The target is a nucleotidyltransferase domain-containing protein from Lachnospiraceae.

Target sequence: MKKGKTLDMMKLAKIKGEISMEEKDRRELDEIVQAITSVVEIEEIYLFGSFAYGTPTKDSDFDLYVVLVDGIERPLRAIQKMNMAIARMDIRSVDILADESERFHAKCTAMTLERTIYERGIKLYERNIQLSQSMA

Starting minibinder sequence: ELVYPKGYPFKVIVPEEDVEEFLEDYLSKEDLEKVKKSGKPVAIKHKDRYYIVQLKPIGDYVVIYVIESAKPLKLV

In silico complex, binder last:
């Protein structure tokens, strides 16, 4: 089983109910999640911006916030690795923000971009959920 | 060698405290100071490549907007 999977952690029903997303965009998001989780240690990934709570167009960027595992590497280094991992992919443009989990949650206690992402974003990935154990 | 996103122009968003460290692979310290002081796009030459660099602060982050070319760029 691959480390971390997007199947159980995506709230795509929420997207389908309020914000339309085409199958090709879902496939690109899955590929992006697989690429970045292969190069850095990630707790969670949130989709925000137009695809999460706006009106996306064919020219809209994917906006991702990556919540990193604490104490592994500096966010700047992780951002560089993630951008390099997707640089060769034939996909729409991706904006990546990232911070360590402790700092992310601390920012959520105030009127910040991170709070908006936590409250209105769509979780695409979560480290601690395994598909075989989530069957109920 | 760092390869930042396919296509052009591209942008990267980094924490404000990390801007200088991020740009060290591309800019001399003198060129970084020009970019910070100008507030406008700045043309930079590095290892036979040309860049136009702009920094836009937003909260705790800085948007770094970069255009890369193998030949001189004209600023308008």
């Amino acid at each position: 089983m691959k480390k971390g999977k997007t199947l159980d952690m995506m709230k795509l029903a929420k997207i389908k109910g309020e914000i339309s997303m085409e199958e090709k965009d879902r496939r690109e998001l899955d590929e992006i999640v697989q690429a970045i989780t292969s190069v850095v240690e990630i707790e969670e990934i949130y989709l925000f911006g137009s695809f999460a709570y706006g009106t996306p167009t064919k020219d809209s960027d994917f906006d991702l916030y990556v919540v990193l595992v604490d104490g592994i590497e500096r966010p700047l280094r992780a951002i560089q690795k993630m951008n390099m991992a997707i640089a060769r992919m034939d996909i729409r443009s991706v904006d990546i923000l990232a911070d360590e989990s402790e700092r992310f949650h601390a920012k959520c206690t105030a009127m910040t971009l991170e709070r908006t992402i936590y409250e209105r974003g769509i979780k695409l990935y979560e480290r601690n959920i395994q598909l075989s154990q989530s069957m109920a | 060698e760092l390869v930042y996103p396919k296509g052009y122009p591209f942008k990267v968003i980094v924490p404000e405290e990390d801007v200088e460290e991020f740009l060290e692979d591309y800019l001399s310290k003198e060129d970084l100071e020009k970019v910070k002081k100008s507030g406008k796009p700045v043309a930079i030459k590095h290892k036979d490549r040309y860049y136009i660099v702009q920094l836009k602060p937003i909260g705790d982050y800085v948007v770094i907007y970069v255009i890369e070319s193998a030949k001189p760029l004209k600023l308008v």

Every structure and effect reported here comes from computer prediction, not from measurement.

## Trial 1

The substitutions are V3→L in a binder loop and E17→D in its first helix. The starting design cannot be placed reliably on the target, so neither residue has a known partner. The variant's predicted grip on the target is looser than before. Its placement is just as uncertain, leaving no contacts to explain the drop, and both substitutions are discarded.

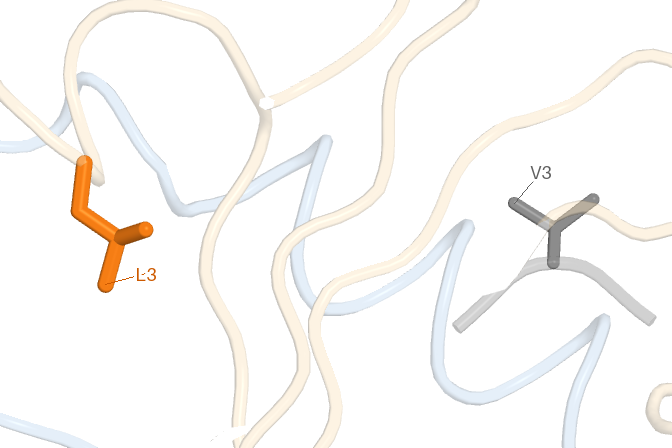
V3→L with the old binder laid onto the new pose, the old side chain gray and the new one orange; no target residue (blue in these close-ups) is near enough to draw. Each close-up shows one of several predicted models, with close polar atoms joined by dashes; only those that persist from model to model count as bonds in the text.

## Trial 2

K6→E reverses a loop charge, and F22→L removes an aromatic ring from the first helix. Neither original residue has assignable contacts. Assuming the binder acquires both, the complex is expected to be less stable. There is still no dependable pose from which to read a cause, and the starting design stays.

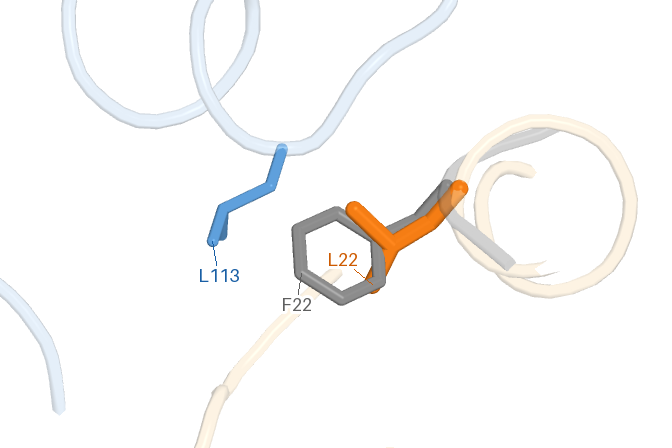
F22→L with the old binder laid onto the new pose, beside target L113.

## Trial 3

P5→E and K6→E put adjacent acids in the binder loop, replacing a rigid proline and a lysine whose contacts are unknown. The predicted call is worse. The binding mode remains unresolved. Both variants containing K6→E fare poorly, but neither tests it alone, and this pair is also dropped.

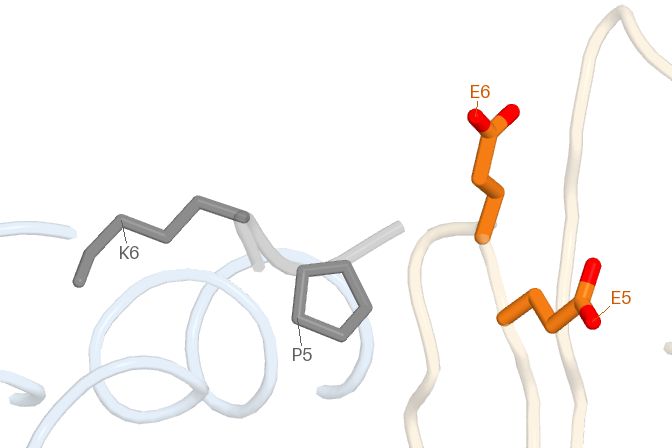
P5→E and K6→E with the old binder laid onto the new pose and no target residue in range.

## Trial 4

Y8→L changes a loop residue and R49→K changes the binder's third strand, both still without known partners. The binder bearing them is predicted to stick to the target better than the starting design, and becomes the best design so far. A pose can now be read, yet neither L8 nor K49 touches the target consistently. Any benefit is probably indirect, perhaps through the binder's own conformation.

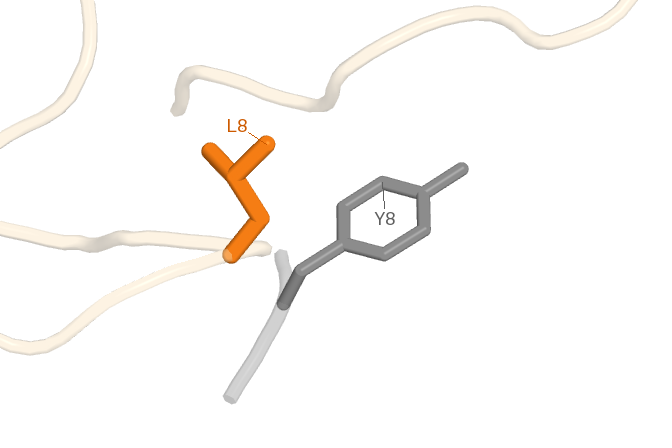
Y8→L, with no target residue close enough to draw.

## Trial 5

V12→L lengthens a first-strand residue that only grazes target I79 and N83. D18→F replaces a first-helix acid that forms a salt bridge with target R74 and rests against L76. Predicted affinity goes up, and both are kept.

L12 now sits firmly against target I79 and N83, while F18 gives up the salt bridge and covers P75 and L76. Binder V14 moves from target L76 to I79, and binder Y61 meets target E114. Burying more of the target's hydrophobic helix face plausibly outweighs the lost charge pair, though the credit cannot be divided between the substitutions.

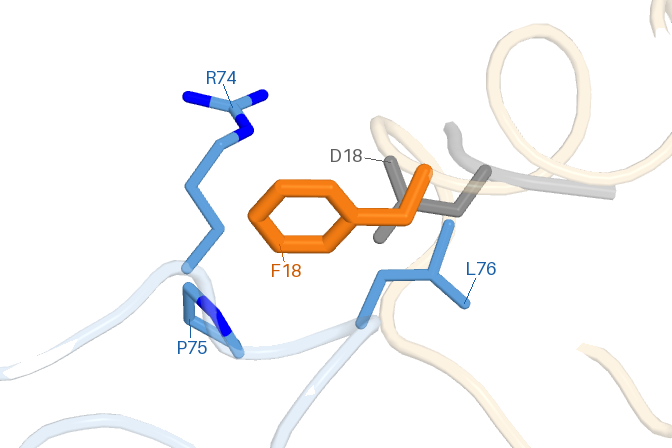
D18→F beside target R74, P75 and L76.

## Trial 6

F10→I and I44→A shrink side chains in the binder's first and second strands, neither of which contacts the target steadily. The variant's modelled grip is tighter than before, so both carry forward. I10 and A44 make no lasting contact either, and the interface does not explain the gain.

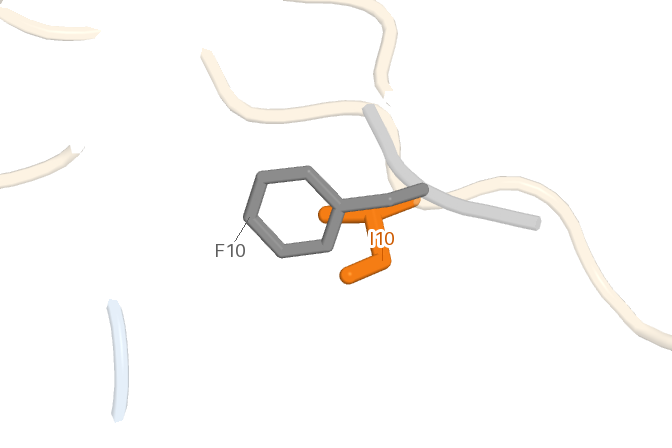
F10→I, with no target residue within drawing distance.

## Trial 7

L12→Y and V14→M both change the first strand. L12 lies against target I79, Q80 and N83, and V14 against I79. With both substitutions, the complex is expected to be more stable, making this the best design so far.

Y12 and M14 keep their predecessors' partners, but the pose shifts. Binder I10 reaches target A87, binder Y26 hydrogen-bonds to target Q80, and binder Y61 loses contacts with target Y65 and E114. Tyrosine may suit this partly polar patch by offering a broad ring with a polar tip, while flexible methionine can mold itself around I79.

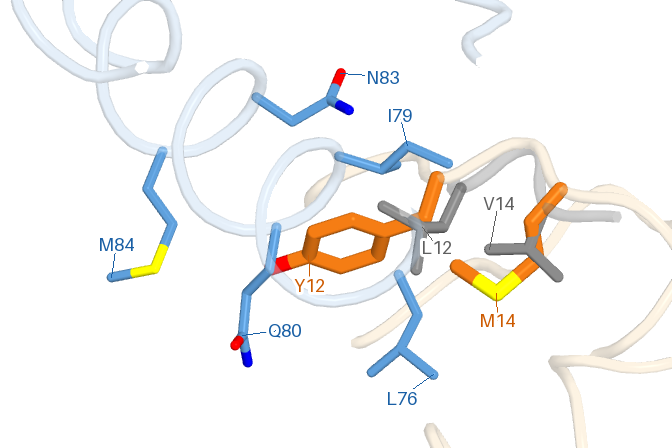
L12→Y and V14→M among target L76, I79, Q80, N83 and M84.

## Trial 8

Y12→L restores leucine at the position facing target I79, Q80 and N83, while F18→W enlarges the ring over target P75 and L76. The predicted call is much worse, and neither is kept. The variant no longer settles into a trustworthy pose. Losing the tyrosine or accommodating the larger ring could be responsible, and this trial cannot separate them.

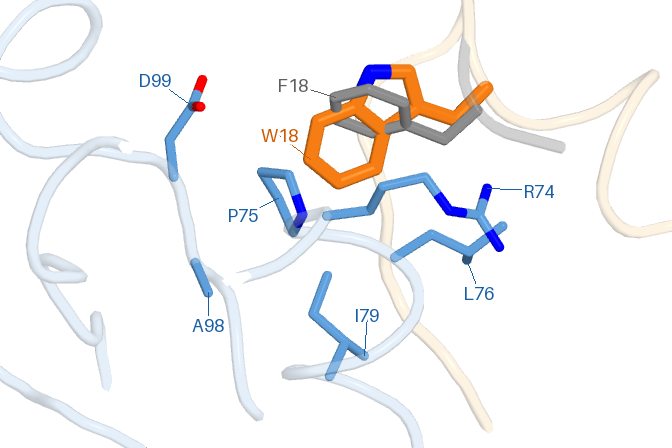
F18→W near target R74, P75, L76, I79, A98 and D99.

## Trial 9

E17→W and Y26→H alter the first helix, where E17 forms a salt bridge with target R103 and Y26 hydrogen-bonds to target Q80. This binder is predicted to stick far less well than the best design so far, and is set aside. Its placement becomes unreliable. Tryptophan cannot replace the charge pair and the shorter histidine may not reach Q80, but neither explanation can be checked.

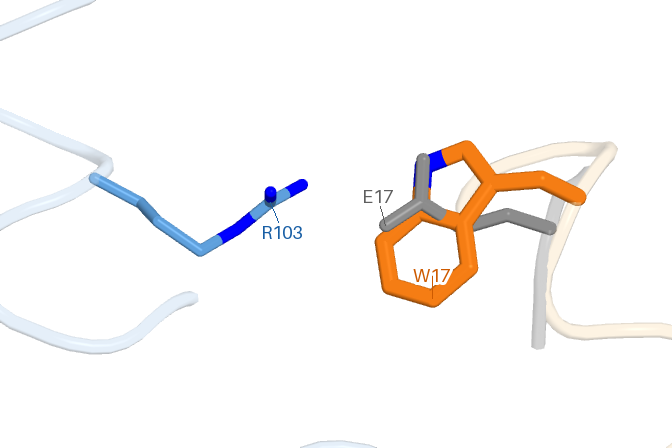
E17→W near target R103, with the variant laid onto the earlier design's pose.

## Trial 10

E17→P replaces the acid paired with target R103, and F22→R replaces a first-helix ring resting on target L76 and Q80. Predicted affinity falls sharply, and both are rejected. No clear binding mode survives. Proline can disturb a helix, and arginine would bring positive charge beside hydrophobic L76 and near target R77, so either could contribute.

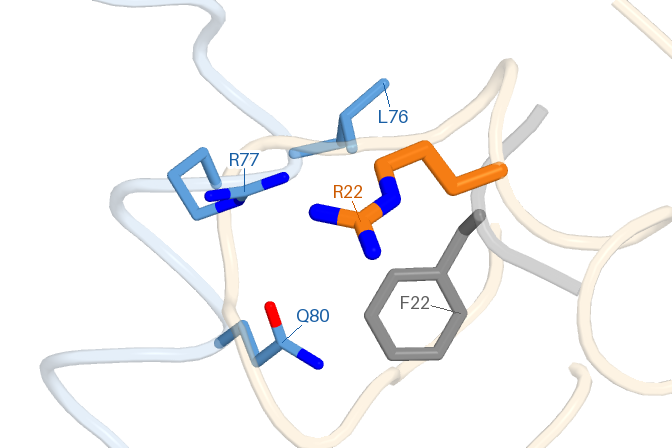
F22→R near target L76, R77 and Q80, with the variant laid onto the earlier design's pose.

## Trial 11

K11→V changes a first-strand lysine that forms salt bridges with target D61 and D95 and a hydrogen bond to S93. E17→N neutralizes the partner of target R103. The predicted grip is far looser than before, and the pair is dropped. Again the pose is uncertain. Valine has neither the reach nor the charge to serve the acidic patch, a plausible cause, although E17→N may share the blame.

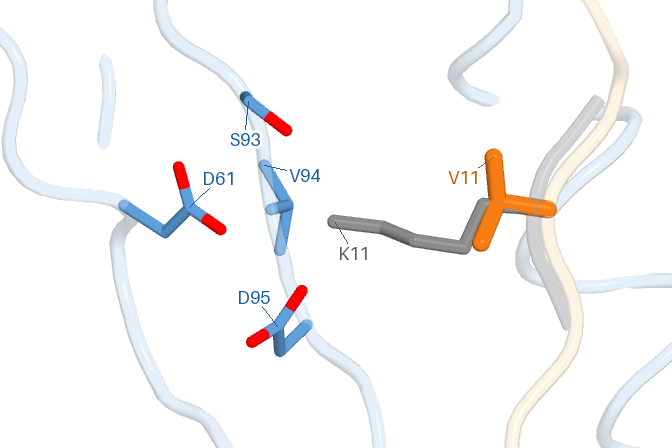
K11→V near target D61, S93, V94 and D95, with the variant laid onto the earlier design's pose.

## Trial 12

I10→Y enlarges the strand residue touching target A87, and Y26→S shortens the helix residue bonded to target Q80. Assuming the binder acquires both, the modelled complex is much less stable, so neither is retained. The pose shifts, neither new residue holds a contact, and binder Y12 leaves target I79. Serine is probably too short to reach Q80, and tyrosine may fit poorly beside A87.

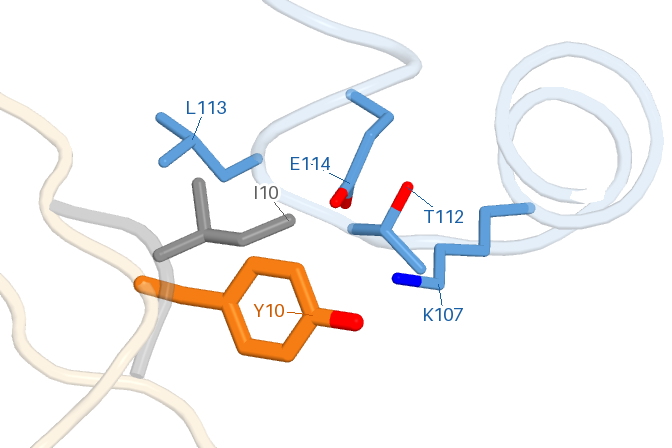
I10→Y with the old binder laid onto the new pose, near target K107, T112, L113 and E114.

## Trial 13

M14→I puts a branched side chain where methionine touches target I79, and F18→W expands the ring on target P75 and L76. The predicted call is about the same, so the best design so far stands.

I14 adds target L76 and W18 adds D99, while binder E17 loses its salt bridge to target R103 and binder Y61 its hydrogen bond to target E114. The gains and losses may cancel. With Y12 present, tryptophan at position 18 is compatible with a defined pose.

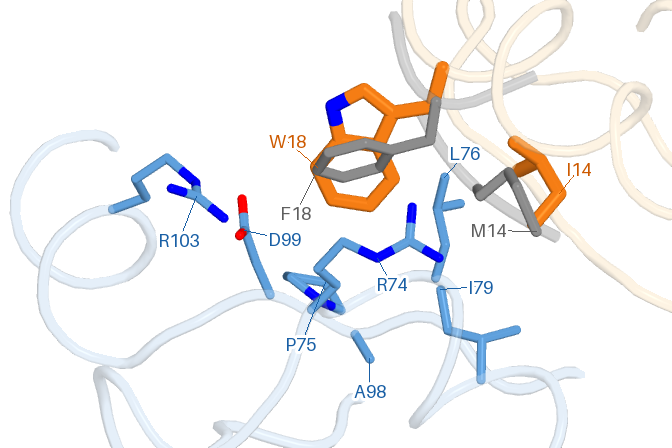
M14→I and F18→W among target R74, P75, L76, I79, A98, D99 and R103.

## Trial 14

F18→W, at the position over target P75 and L76, is now paired with I67→V, which trims a fourth-strand residue lacking regular target contact. This binder is predicted to stick better than the best design so far and takes its place.

W18 spans target P75, L76, I79 and D99, while V67 stays out of the interface. The wider ring plausibly fills the space between the target's helix and neighboring strand, though an indirect effect of V67 remains possible. The salt bridge from binder E17 to target R103 disappears, so it seems dispensable, and its loss alone is unlikely to explain trials 9 to 11.

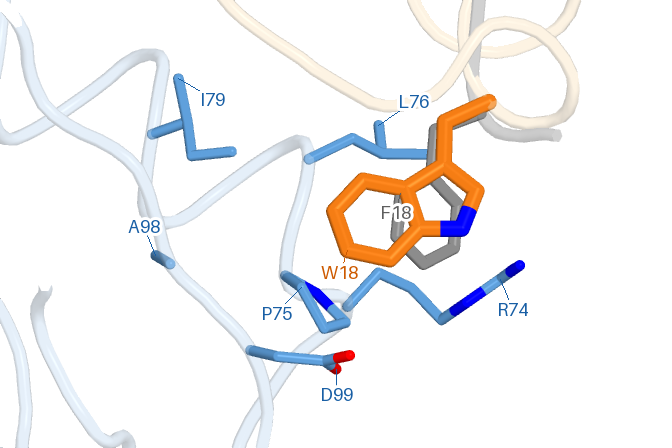
F18→W surrounded by target R74, P75, L76, I79, A98 and D99.

## Trial 15

F22→L and E24→S change the first helix. F22 leans on target L76 and Q80, whereas E24 has no consistent partner. Predicted affinity goes down, and neither is kept.

L22 retains Q80 but loses L76, and S24 stays clear of the target. Binder M14 picks up L76 and binder E21 forms a salt bridge with target R77, while binder I10 leaves target N83. Leucine probably covers the helix face less fully than phenylalanine.

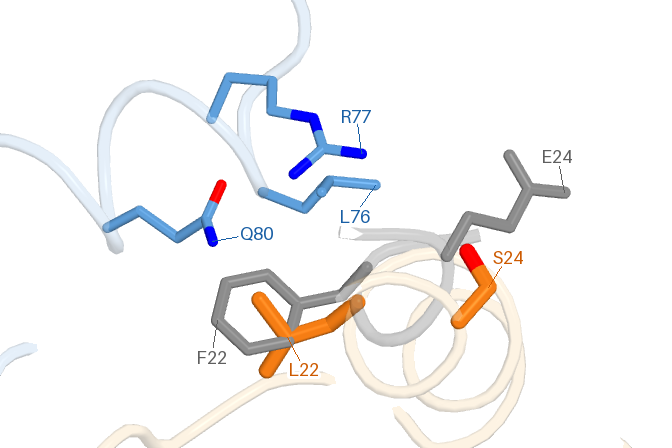
F22→L and E24→S, with target L76, R77 and Q80.

## Trial 16

Y12→L and F22→L replace the rings facing target I79, Q80 and N83, and target L76 and Q80, respectively. The modelled grip is looser than before, so both aromatics stay.

L12 keeps the tyrosine's partners, but L22 again loses L76. Binder Y4, L8 and M14 gain contacts with target M84, R88 and L76, respectively, while binder I10 leaves target A87 and binder D25 loses its hydrogen bond to Q80. The scattered new contacts apparently do not compensate for smaller side chains at the center.

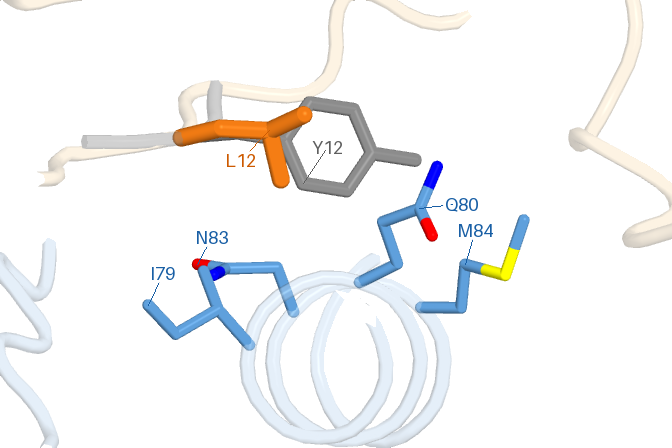
Y12→L facing target I79, Q80, N83 and M84.

## Trial 17

M14→I changes the strand residue on target I79, and V35→A trims a second-helix residue with no sustained target contact. With both, the complex is expected to be less stable, and they are discarded.

I14 touches target L76 as well as I79, and A35 remains uninvolved, so the contacts do not explain the decline. Together with trial 13, this hints that rigid, branched isoleucine fits less well than methionine, although V35→A could weaken the binder's fold.

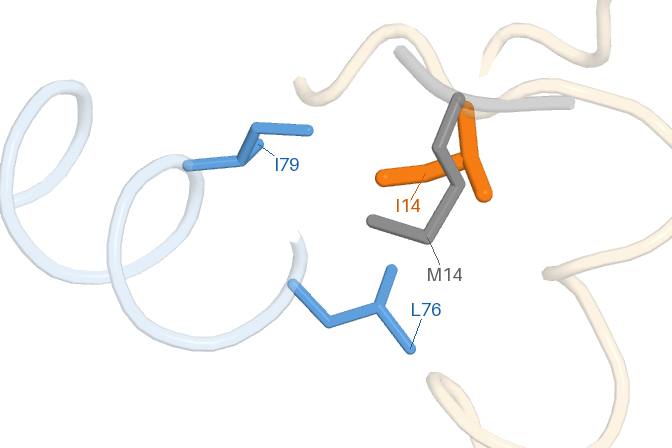
M14→I beside target L76 and I79.

## Trial 18

Y12→L removes the ring on target I79, Q80 and N83, and I58→K adds a charge at a third-strand position with no stable partner. The predicted call is much worse, and the pair is rejected.

K58 gains a salt bridge with target D95, but L12 loses I79. Binder M14 slips from I79 to L76, and binder I10 loses target N83 and A87. The new charge pair seems a poor exchange for the first strand's hold on the target helix.

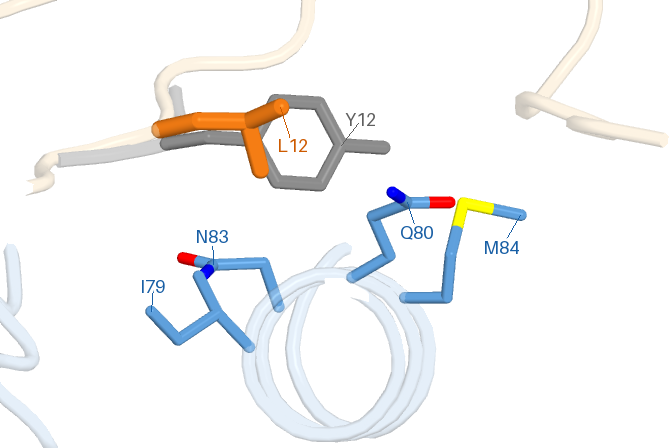
Y12→L near target I79, Q80, N83 and M84.

## Trial 19

Y4→N changes a loop residue that does not normally engage the target, and accompanies Y12→L at the position on target I79, Q80 and N83. This binder is predicted to stick far less well than the best design so far, and neither substitution carries forward.

N4 meets target A87, binder P5 meets target M84 and R88, and binder M14 adds target L76. However, L12 loses I79, binder I10 loses N83 and A87, and binder K11 loses its hydrogen bond to target S93. Every variant reverting Y12 to leucine fares worse, suggesting that the ring helps seat the strand, though the reversion is never tested alone.

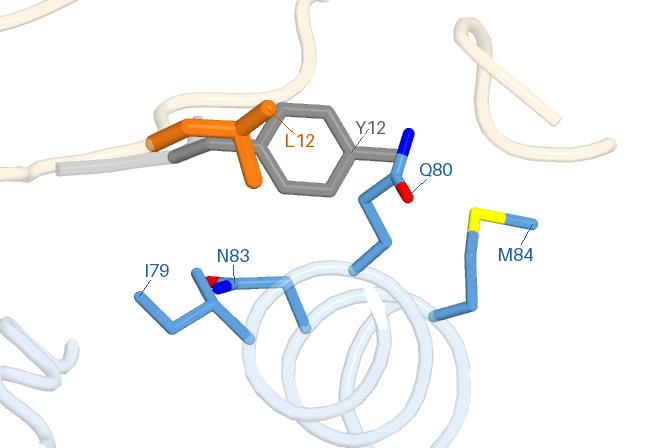
Y12→L alongside target I79, Q80, N83 and M84.

## The best design and what the target favors

The overall best comes from trial 14. It has a confidently modelled interface and is predicted to bind far better than the start, from which it differs by Y8→L, F10→I, V12→Y, V14→M, D18→W, I44→A, R49→K and I67→V.

Final sequence: ELVYPKGLPIKYIMPEEWVEEFLEDYLSKEDLEKVKKSGKPVAAKHKDKYYIVQLKPIGDYVVIYVVESAKPLKLV

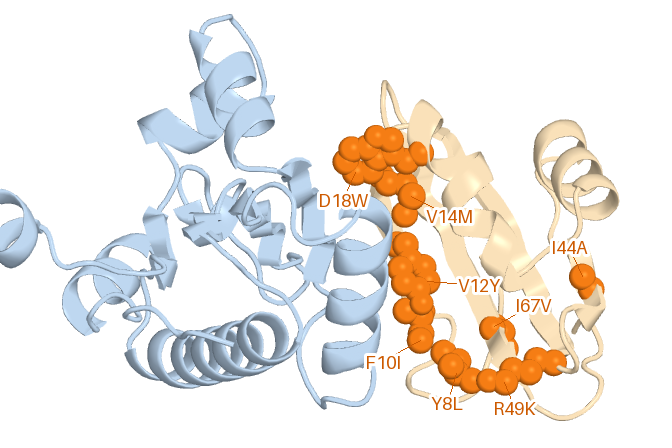
The whole final complex, with the target pale blue, the binder pale orange and side chains that differ from the start as orange spheres.

The predictions favor broad, largely hydrophobic coverage of the target helix from P75 to A87, supplied by the binder's first strand and first helix. That means aromatics at binder positions 12, 18 and 22: tyrosine on target I79, Q80 and N83, tryptophan across P75, L76, I79 and D99, and phenylalanine on L76 and Q80. A flexible M14 against target I79 and a compact I10 against N83 and A87 complete the patch.

Around it, the favored design matches charges and hydrogen bonds. Binder K11 serves target D61, D95 and S93. Binder E21 pairs with target R74, touches L76 and makes a backbone hydrogen bond with R77. Binder D25 pairs with target R77 and, like Y26, hydrogen-bonds to Q80. Binder I13 rests on target D95 and L97, and binder Y61 on L97. Positions 13, 21, 25 and 61 are never varied, so their preferences are inferred from structure alone.

Since every trial changes a pair of residues, the cautions are also inferences. The predictions argue against shrinking the rings at binder positions 12, 22 and 26, putting positive charge at 22, removing it from 11, or trading coverage of target L76 and I79 for extra contacts at the edge of the interface.